Designing an antibody Fv against a bacterial arsenate reductase (glutaredoxin)

A cysteine sits at the centre of this site, and both chains of the antibody close around it. It belongs to the arsenate reductase (glutaredoxin) of a Marinimicrobia bacterium. Both the structures and the binding effects described here are computed, not measured, and whether any of these designs truly binds is unknown.

Target sequence: MRILEDLNIDYEVINYLKDPPSIDDLKIISKKLNLRPKQFIRKGEKDFLNNSINCFIDDDTKLFELMNMYPKIIERPIILINEKGCIGRPPENIYKII
Starting design, an antibody Fv with heavy chain (HC) and light chain (LC): VH: QVQLKESGPGLVAPSQSLSITCTVSGFSSTENYDHWVRQPPGKGLEWLGVIIYEGSTYYNSALMSRLSINRDNSKSQVFLKLNSLQTDDTAIYYCARTVRSKGLAADYWGQGTLVTVSA VL: DIQMTQSPASLSASVGETVTITCRASENIFSSLAWYQHKQGKSPQLLVYNANKLAEGVPSRFSGSGSGTQFSLKINSLQPEDFGSYYCQHHFRPPFTFGGGTKLEIK

In silico complex, binder last:
Amino acid sequence: MRILEDLNIDYEVINYLKDPPSIDDLKIISKKLNLRPKQFIRKGEKDFLNNSINCFIDDDTKLFELMNMYPKIIERPIILINEKGCIGRPPENIYKII
Amino acid sequence: QVQLKESGPGLVAPSQSLSITCTVSGFSSTENYDHWVRQPPGKGLEWLGVIIYEGSTYYNSALMSRLSINRDNSKSQVFLKLNSLQTDDTAIYYCARTVRSKGLAADYWGQGTLVTVSA
Amino acid sequence: DIQMTQSPASLSASVGETVTITCRASENIFSSLAWYQHKQGKSPQLLVYNANKLAEGVPSRFSGSGSGTQFSLKINSLQPEDFGSYYCQHHFRPPFTFGGGTKLEIK
């Protein structure tokens, strides 16, 4: 975030742990990231492993439902700027959308 | 025409292992979920486990220490093994397949094979 | 694990009646629920998937409804061939547990 603050760019960081994104929100995030949900899912997360989510790794609709139910499996941080987004790890990824 | 057929031992003694083969014909999709389901006499359907297209397996929690599912794609076969048999493992055993098109429910079923576990 | 509670366990009805079977999930499964018919001596047959989608070749007198944790199967204008057992099963995440079943008997 320091890079965006130094450049004075208006941005949004998604805080999904307190307010899980809706399925529609996740579809919008997927579109802005230009990534399928399997590409922004944390496969090492305990909820991913304990709930056998890998069973549906190629099913985008199911993964959005599972992300809504188990929001800790959503990759973080996700940074949205206008119609684009990136995964902010490493932080230098934000240069790809500015 | 998709067909599934179970082939099992019929009668097995307690403490032995059960092996059942499901042969799938008329179908070549690579994104299948292959399930095993059983029905003990006078009881309902019990899901046993699944092997998914990439080979990962997921099992009934109560049976997972005794149960394994394997697949040989070259022979179009799925295998169920259940170790340390008890008389309450007596059941009709079914294989079933989910095809990833419109649903994740099992839309193809074998005819079932009765396995009796008795001394 | 997600538990499926199905009711009633048995049901008697006459030809031409409408019956409803219910299924409750112990946690939210969205619409990831299937209904099966199982007649004695035959393999289970898929009736409904994704809570309300009729499987190919299933008569329109069958309908599924519900989402979240509460689901129903309705059979309008019951026919003689409809007697047998009915099971719900969730397909949200493994283990894919079945309900206890409903035996439908014709009076």
């Amino acid at each position: 975030m320091r890079i965006l603050e130094d450049l004075n760019i208006d941005y949004e960081v998604i805080n999904y742990l307190k307010d899980p994104p809706s399925i529609d929100d996740l579809k919008i995030i997927s579109k802005k990231l230009n990534l399928r949900p399997k590409q922004f899912i944390r496969k090492g997360e305990k909820d991913f492993l304990n709930n056998s989510i890998n069973c549906f790794i190629d099913d985008d609709t199911k993964l959005f439902e599972l992300m809504n139910m188990y929001p800790k499996i959503i990759e973080r941080p996700i940074i949205l700027i206008n119609e684009k987004g990136c995964i902010g790890r490493p932080p230098e990824n934000i240069y790809k959308i500015i | 025409q998709v067909q599934l057929k179970e082939s099992g031992p019929g009668l097995v003694a307690p403490s032995q292992s059960l092996s059942i083969t499901c042969t799938v014909s008329g179908f070549s999709s690579t994104e299948n979920y292959d399930h095993w389901v059983r029905q003990p006499p006078g009881k309902g359907l019990e899901w046993l486990g699944v092997i998914i297209y990439e080979g990962s397996t997921y099992y009934n929690s109560a049976l997972m220490s005794r149960l394994s599912i394997n697949r040989d794609n070259s022979k179009s076969q799925v295998f169920l093994k259940l170790n340390s048999l008890q008389t309450d493992d007596t059941a009709i055993y079914y294989c079933a397949r989910t095809v990833r098109s419109k649903g994740l429910a099992a839309d193809y079923w074998g005819q079932g094979t009765l396995v009796t576990v008795s001394a | 694990d997600i538990q499926m509670t199905q009711s009633p366990a048995s049901l008697s009805a006459s030809v031409g009646e409408t019956v409803t079977i219910t299924c409750r999930a112990s946690e939210n499964i969205f619409s990831s629920l299937a209904w099966y018919q199982h007649k004695q001596g035959k393999s289970p047959q898929l009736l409904v998937y994704n809570a309300n989608k009729l499987a190919e070749g299933v008569p329109s007198r069958f309908s599924g409804s519900g989402s979240g944790t509460q689901f129903s199967l309705k059979i309008n204008s019951l026919q003689p061939e409809d007697f047998g057992s009915y099971y719900c099963q969730h397909h949200f995440r493994p283990p894919f547990t079945f309900g206890g079943g409903t035996k439908l008997e014709i009076k």

Residues are numbered sequentially along each chain, not by an antibody scheme. The cysteine is C55, on a helix with N51, N54 and F56. A loop carrying D58 and D59 follows, then a second helix with K62, E65, L66, N68 and M69. In the starting model, HC Y33, I52 and Y58 and LC P94 and F96 all pack against C55. HC Y53 and R100 reach D58, while LC F30 and F92 cover the second helix. LC S32 and the backbone of LC H91 hydrogen-bond to K62.

Each variant is built on the running best. If it is predicted to be beneficial, it becomes the running best and its replacements are kept; otherwise they are all dropped.

The first variant combines LC R to K at position 93 with LC P to G at position 94, both in CDR-L3. It is predicted to be deleterious. K93 keeps the hydrogen bonds of R93 to target N51 and Y70, but G94 only grazes N51 and S52, where P94 packed on S52 and C55. Glycine has no side chain to fill that space, which may be part of the cost. Hydrogen bonds from HC Y58 to C55 and from HC R100 to D58 also disappear.

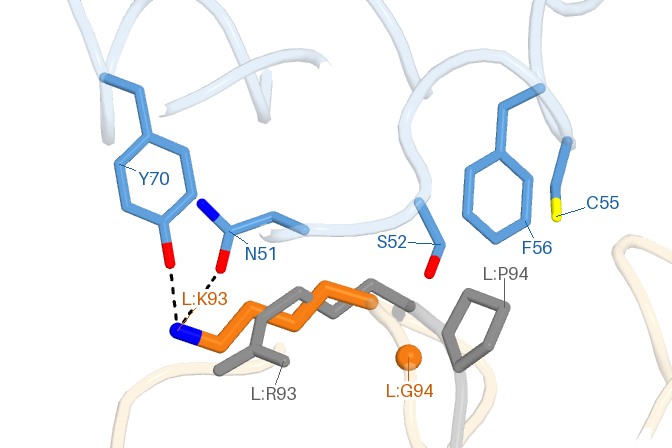
LC R93K and P94G near target N51, S52, C55, F56 and Y70, with old side chains gray, new ones orange and the target blue. In every panel, a dashed line is a polar contact in that particular model; some don't hold up in repeat predictions, and the text doesn't count them.

LC F to Y at position 30, R to F at position 93 and P to I at position 94 come together in another variant, which is predicted to be strongly deleterious. F30, in CDR-L1, had packed on I23, E65 and N68. The model no longer places the binder with confidence, so no new contacts can be read. One likely factor is that F93 cannot replace the hydrogen bonds R93 makes to N51 and Y70.

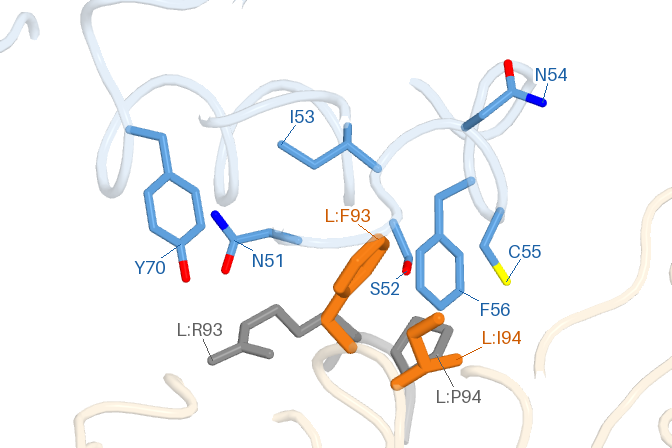
LC R93F and P94I, laid onto the earlier design's pose, near target N51, S52, N54, C55 and Y70.

HC Y to Q at position 53, LC R to G at position 93 and LC F to I at position 96 make up the following variant. The combination is predicted to be strongly deleterious, again without a dependable pose. Y53 in CDR-H2 had bonded to and packed on D58, and F96 in CDR-L3 had packed on C55 and F56. G93 has no side chain to bond with N51 or Y70, which probably contributes.

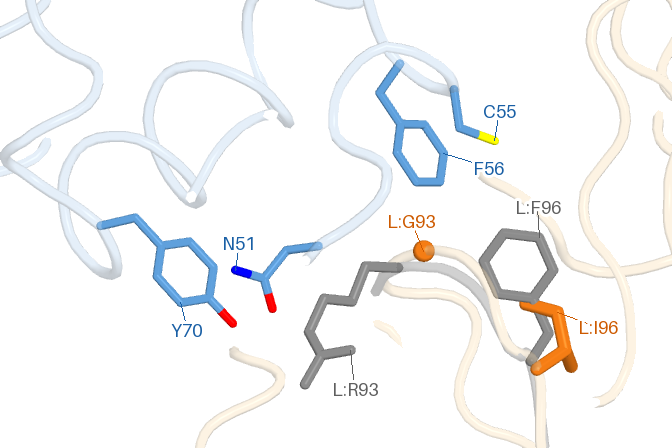
LC R93G and F96I, laid onto the earlier design's pose, near target N51, C55, F56 and Y70.

With HC Y to N at position 33 and HC L to Q at position 104, the effect is predicted to be neutral. Y33, in CDR-H1, had packed on C55 and hydrogen-bonded to its backbone; N33 makes no lasting contact. Q104, in CDR-H3, still packs on F56 as L104 did. The glutamine side chain is long enough to keep that contact, which may help offset the loss at position 33.

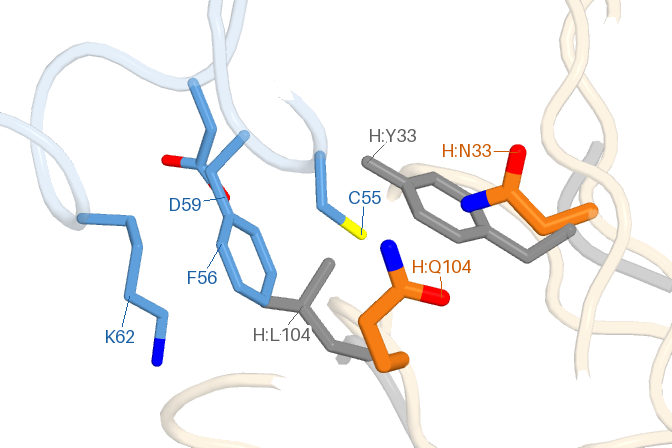
HC Y33N and L104Q near target C55, F56, D59 and K62.

A variant pairing HC Y to F at position 33 with HC Y to N at position 58 is likewise predicted to make no real difference. F33 loses the tyrosine's hydrogen bond but packs on C55 and F56. In CDR-H2, Y58 had packed on S52 and C55 and bonded to the C55 backbone; N58 instead hydrogen-bonds to S52. That new polar contact may balance part of the loss, though LC P94 and F96 also stop packing on C55.

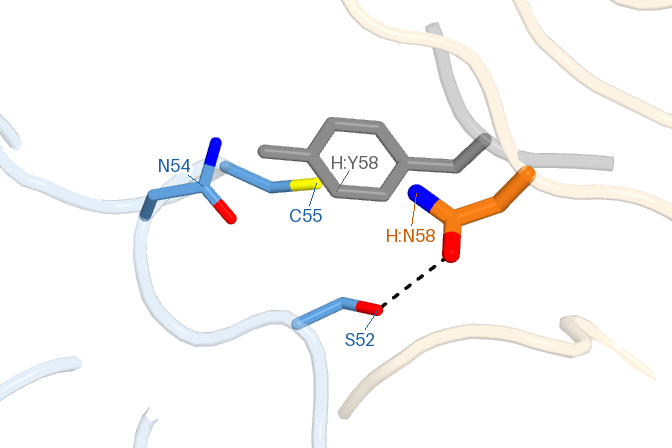
HC Y58N near target S52, N54 and C55.

HC I to S at position 52, LC F to L at position 30 and LC F to Y at position 92 are predicted to be strongly deleterious as a set. I52, in CDR-H2, had packed on C55, and F92, in CDR-L3, on K62, L66 and M69. The modelled complex is too uncertain to show what replaces these contacts. Serine is smaller and more polar than isoleucine, so weaker packing on C55 is a plausible cause.

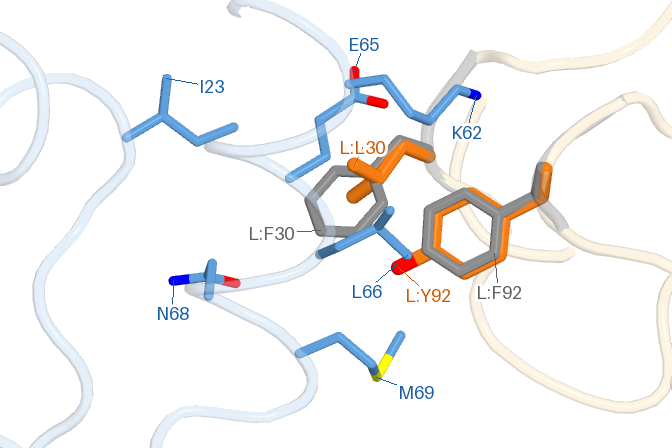
LC F30L and F92Y, laid onto the earlier design's pose, near target I23, K62, E65, L66, N68 and M69.

Changing HC Y to L at position 58 and LC F to W at position 30 is predicted to be strongly deleterious, and the binding pose is no longer reliable. Y58 had contributed both packing on S52 and C55 and a hydrogen bond to the C55 backbone. Leucine can pack but its side chain cannot hydrogen-bond, which may matter here. The part played by W30 cannot be separated.

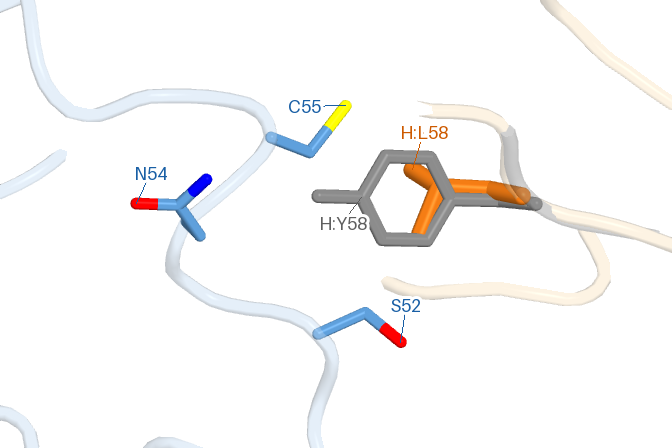
HC Y58L, laid onto the earlier design's pose, near target S52, N54 and C55.

The variant with HC R to Y at position 100, LC S to T at position 32 and LC F to Y at position 96 is predicted to be strongly deleterious too. R100, in CDR-H3, had packed on D58 and bonded to its backbone, while S32, in CDR-L1, had bonded to K62. No credible arrangement emerges from the model. Tyrosine removes a positive charge from beside the acidic D58, one possible reason among three simultaneous changes.

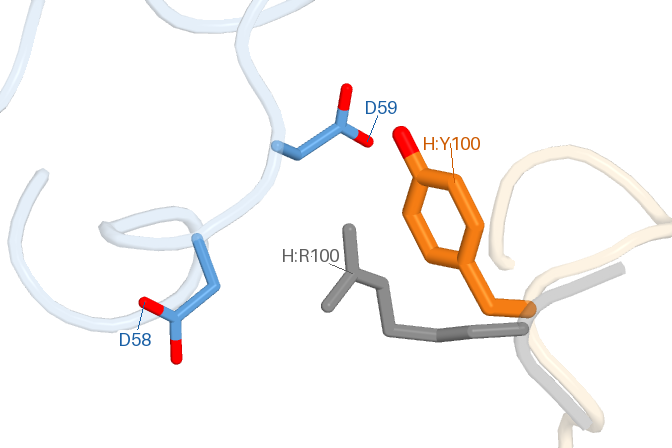
HC R100Y, laid onto the earlier design's pose, near target D58 and D59.

Three CDR-H3 replacements, HC R to K at position 100, K to S at position 102 and G to S at position 103, are together predicted to be beneficial. All three are carried forward. The contacts do not explain the gain: K100 loses the R100 contacts with D58, and positions 102 and 103 touch nothing steadily before or after. Nor can the benefit be assigned to any one of them.

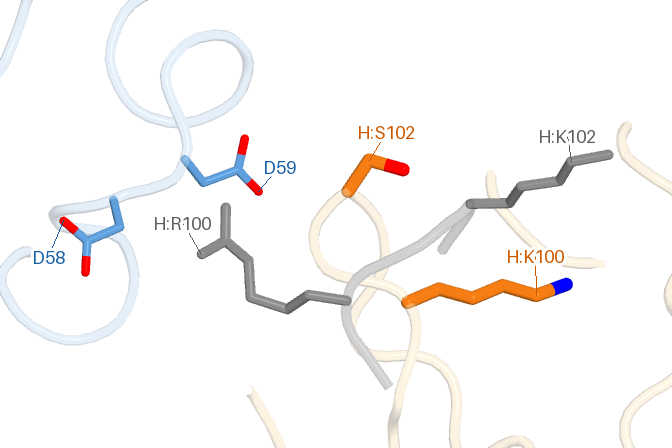
HC R100K and K102S near target D58 and D59.

On this new running best, HC Y to R at position 33 and HC Y to F at position 58 are predicted to be deleterious as a pair. R33 only brushes C55, and F58 still packs on S52 and C55 but loses its bond to the C55 backbone. Neither position now offers a hydrogen bond there, which may explain the drop.

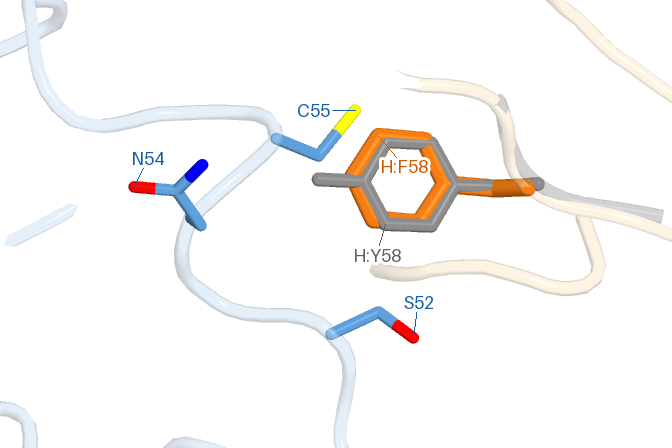
HC Y58F near target S52, N54 and C55.

HC I to Y at position 52, HC L to Y at position 104 and LC F to H at position 92 form a variant predicted to be strongly deleterious. The prediction settles on no clear pose, so the fate of the old packing on C55, F56 and the K62 helix is unknown. Tyrosine is much larger than isoleucine, and crowding at position 52 is one possibility.

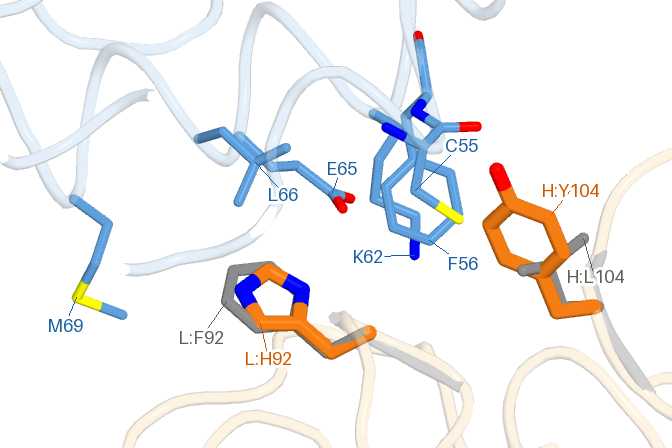
HC L104Y and LC F92H, laid onto the earlier design's pose, near target C55, F56, K62, E65, L66 and M69.

Another variant carries HC S to N at position 101, LC F to N at position 30 and LC R to F at position 93, and it is predicted to be strongly deleterious. S101, in CDR-H3, had only skimmed D59, so it had little contact to lose. The interface cannot be modelled with confidence. Asparagine is smaller and more polar than phenylalanine, a poor match for F30's packing on I23, E65 and N68.

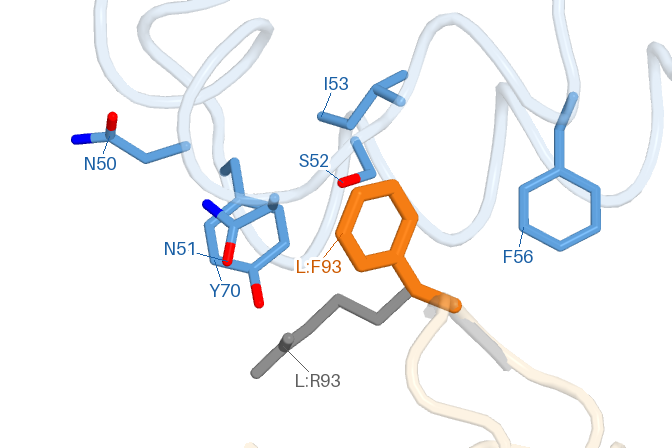
LC R93F, laid onto the earlier design's pose, near target N51, S52, F56 and Y70.

LC F to K at position 30, R to M at position 93 and P to S at position 94 are predicted to be strongly deleterious in combination. Once more the pose is unreliable. The charged, non-aromatic lysine is unlikely to reproduce F30's packing, but M93 and S94 also alter contacts with N51, Y70, S52 and C55, so the blame stays shared.

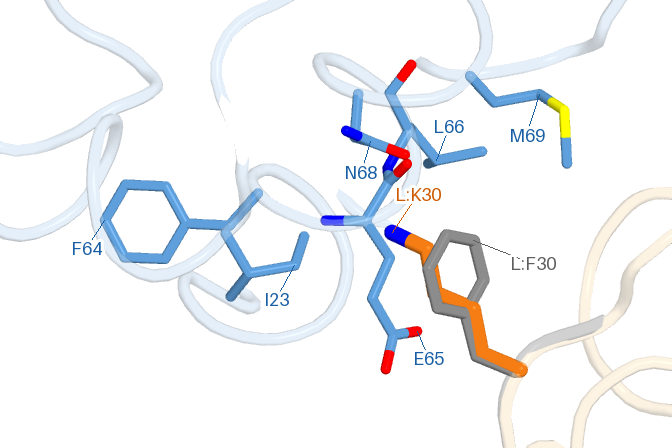
LC F30K, laid onto the earlier design's pose, near target I23, E65, L66, N68 and M69.

HC L to G at position 104 and LC F to M at position 92 are together predicted to be beneficial, and both are carried forward. G104 scarcely meets F56, where L104 had packed. M92 packs on K62, E65 and L66, and LC F30 now also reaches M69. Methionine's flexible, oily side chain may suit this helix, but the gain cannot be divided between the two replacements.

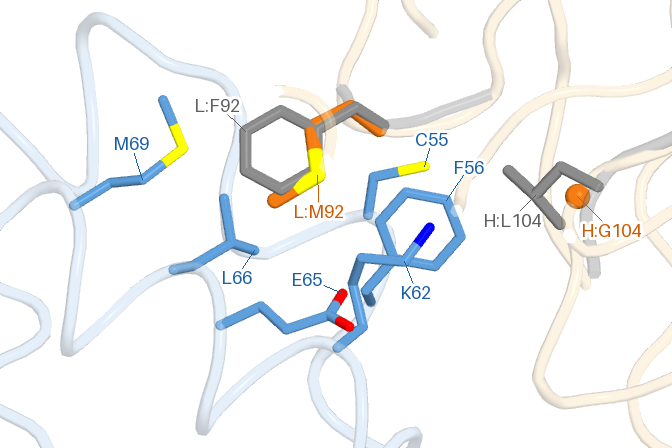
HC L104G and LC F92M near target C55, F56, K62, E65, L66 and M69.

HC S to G at position 101, LC F to L at position 30 and LC H to L at position 91 are predicted to be strongly deleterious together. L30 packs only on M69, whereas F30 also covered I23, E65 and N68; the smaller, ringless side chain may account for that. L91 keeps the backbone hydrogen bond to K62. HC E31 gains a salt bridge with target R36, but HC Y53 loses its bond to D58.

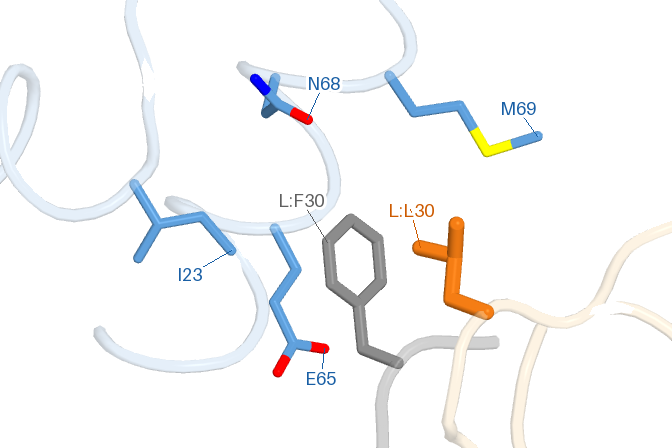
LC F30L near target I23, E65, N68 and M69.

HC S to E at position 56, in CDR-H2, joined with HC S to G at position 101, is predicted to be deleterious. E56 gains a hydrogen bond to N54, which S56 barely reached, while position 101 has no steady contact either way. HC E54 now lies close to D58, and LC F30 stops packing on N68. Extra negative charge near an acidic loop may outweigh the new bond.

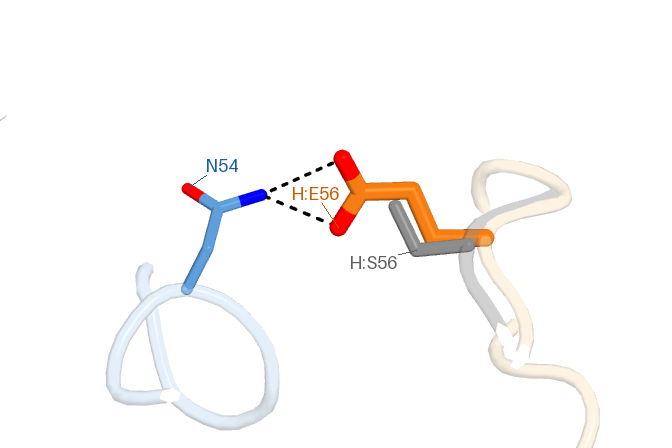
HC S56E near target N54.

The overall best design therefore carries HC R100K, K102S, G103S and L104G, and LC F92M. It is predicted to be better than the starting design, with moderate confidence in its modelled interface.

Best design: VH: QVQLKESGPGLVAPSQSLSITCTVSGFSSTENYDHWVRQPPGKGLEWLGVIIYEGSTYYNSALMSRLSINRDNSKSQVFLKLNSLQTDDTAIYYCARTVKSSSGAADYWGQGTLVTVSA VL: DIQMTQSPASLSASVGETVTITCRASENIFSSLAWYQHKQGKSPQLLVYNANKLAEGVPSRFSGSGSGTQFSLKINSLQPEDFGSYYCQHHMRPPFTFGGGTKLEIK

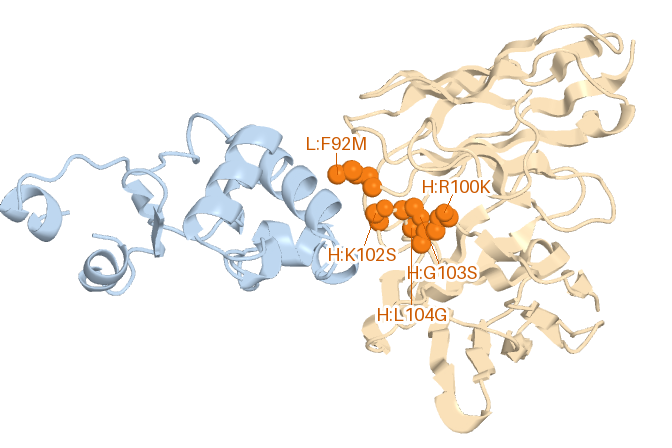
The whole complex, with the target pale blue, the binder pale orange and the side chains that differ from the start as orange spheres.

For this target, the predictions favor a compact, mixed surface around C55. HC I52 and LC P94 and F96 supply packing there, and every variant that changes one of them is predicted to be worse, though never with that change alone. HC Y58 is best kept able to hydrogen-bond: asparagine is tolerated beside F33, while leucine and phenylalanine appear only in losing pairs. HC Y33 is more forgiving, since N and F occur in neutral pairs, but R does not look favorable.

On the second helix, the predictions favor phenylalanine at LC 30, where Y, L, W, N and K all appear in strongly deleterious combinations. Methionine is the favored choice at LC 92, with S32 and the H91 backbone bonding to K62. LC 93 should keep a long, positively charged side chain that can hydrogen-bond to Y70; F, G and M all accompany severe losses, and even K sits in a losing pair.

Near D58, HC Y53 is worth keeping, and more acid is best avoided, with HC E31 and E54 already close by. CDR-H3 needs less direct contact than the starting model suggests: K100 and G104 both belong to the best design. Because most replacements were tested in groups, these remain preferences to check one position at a time.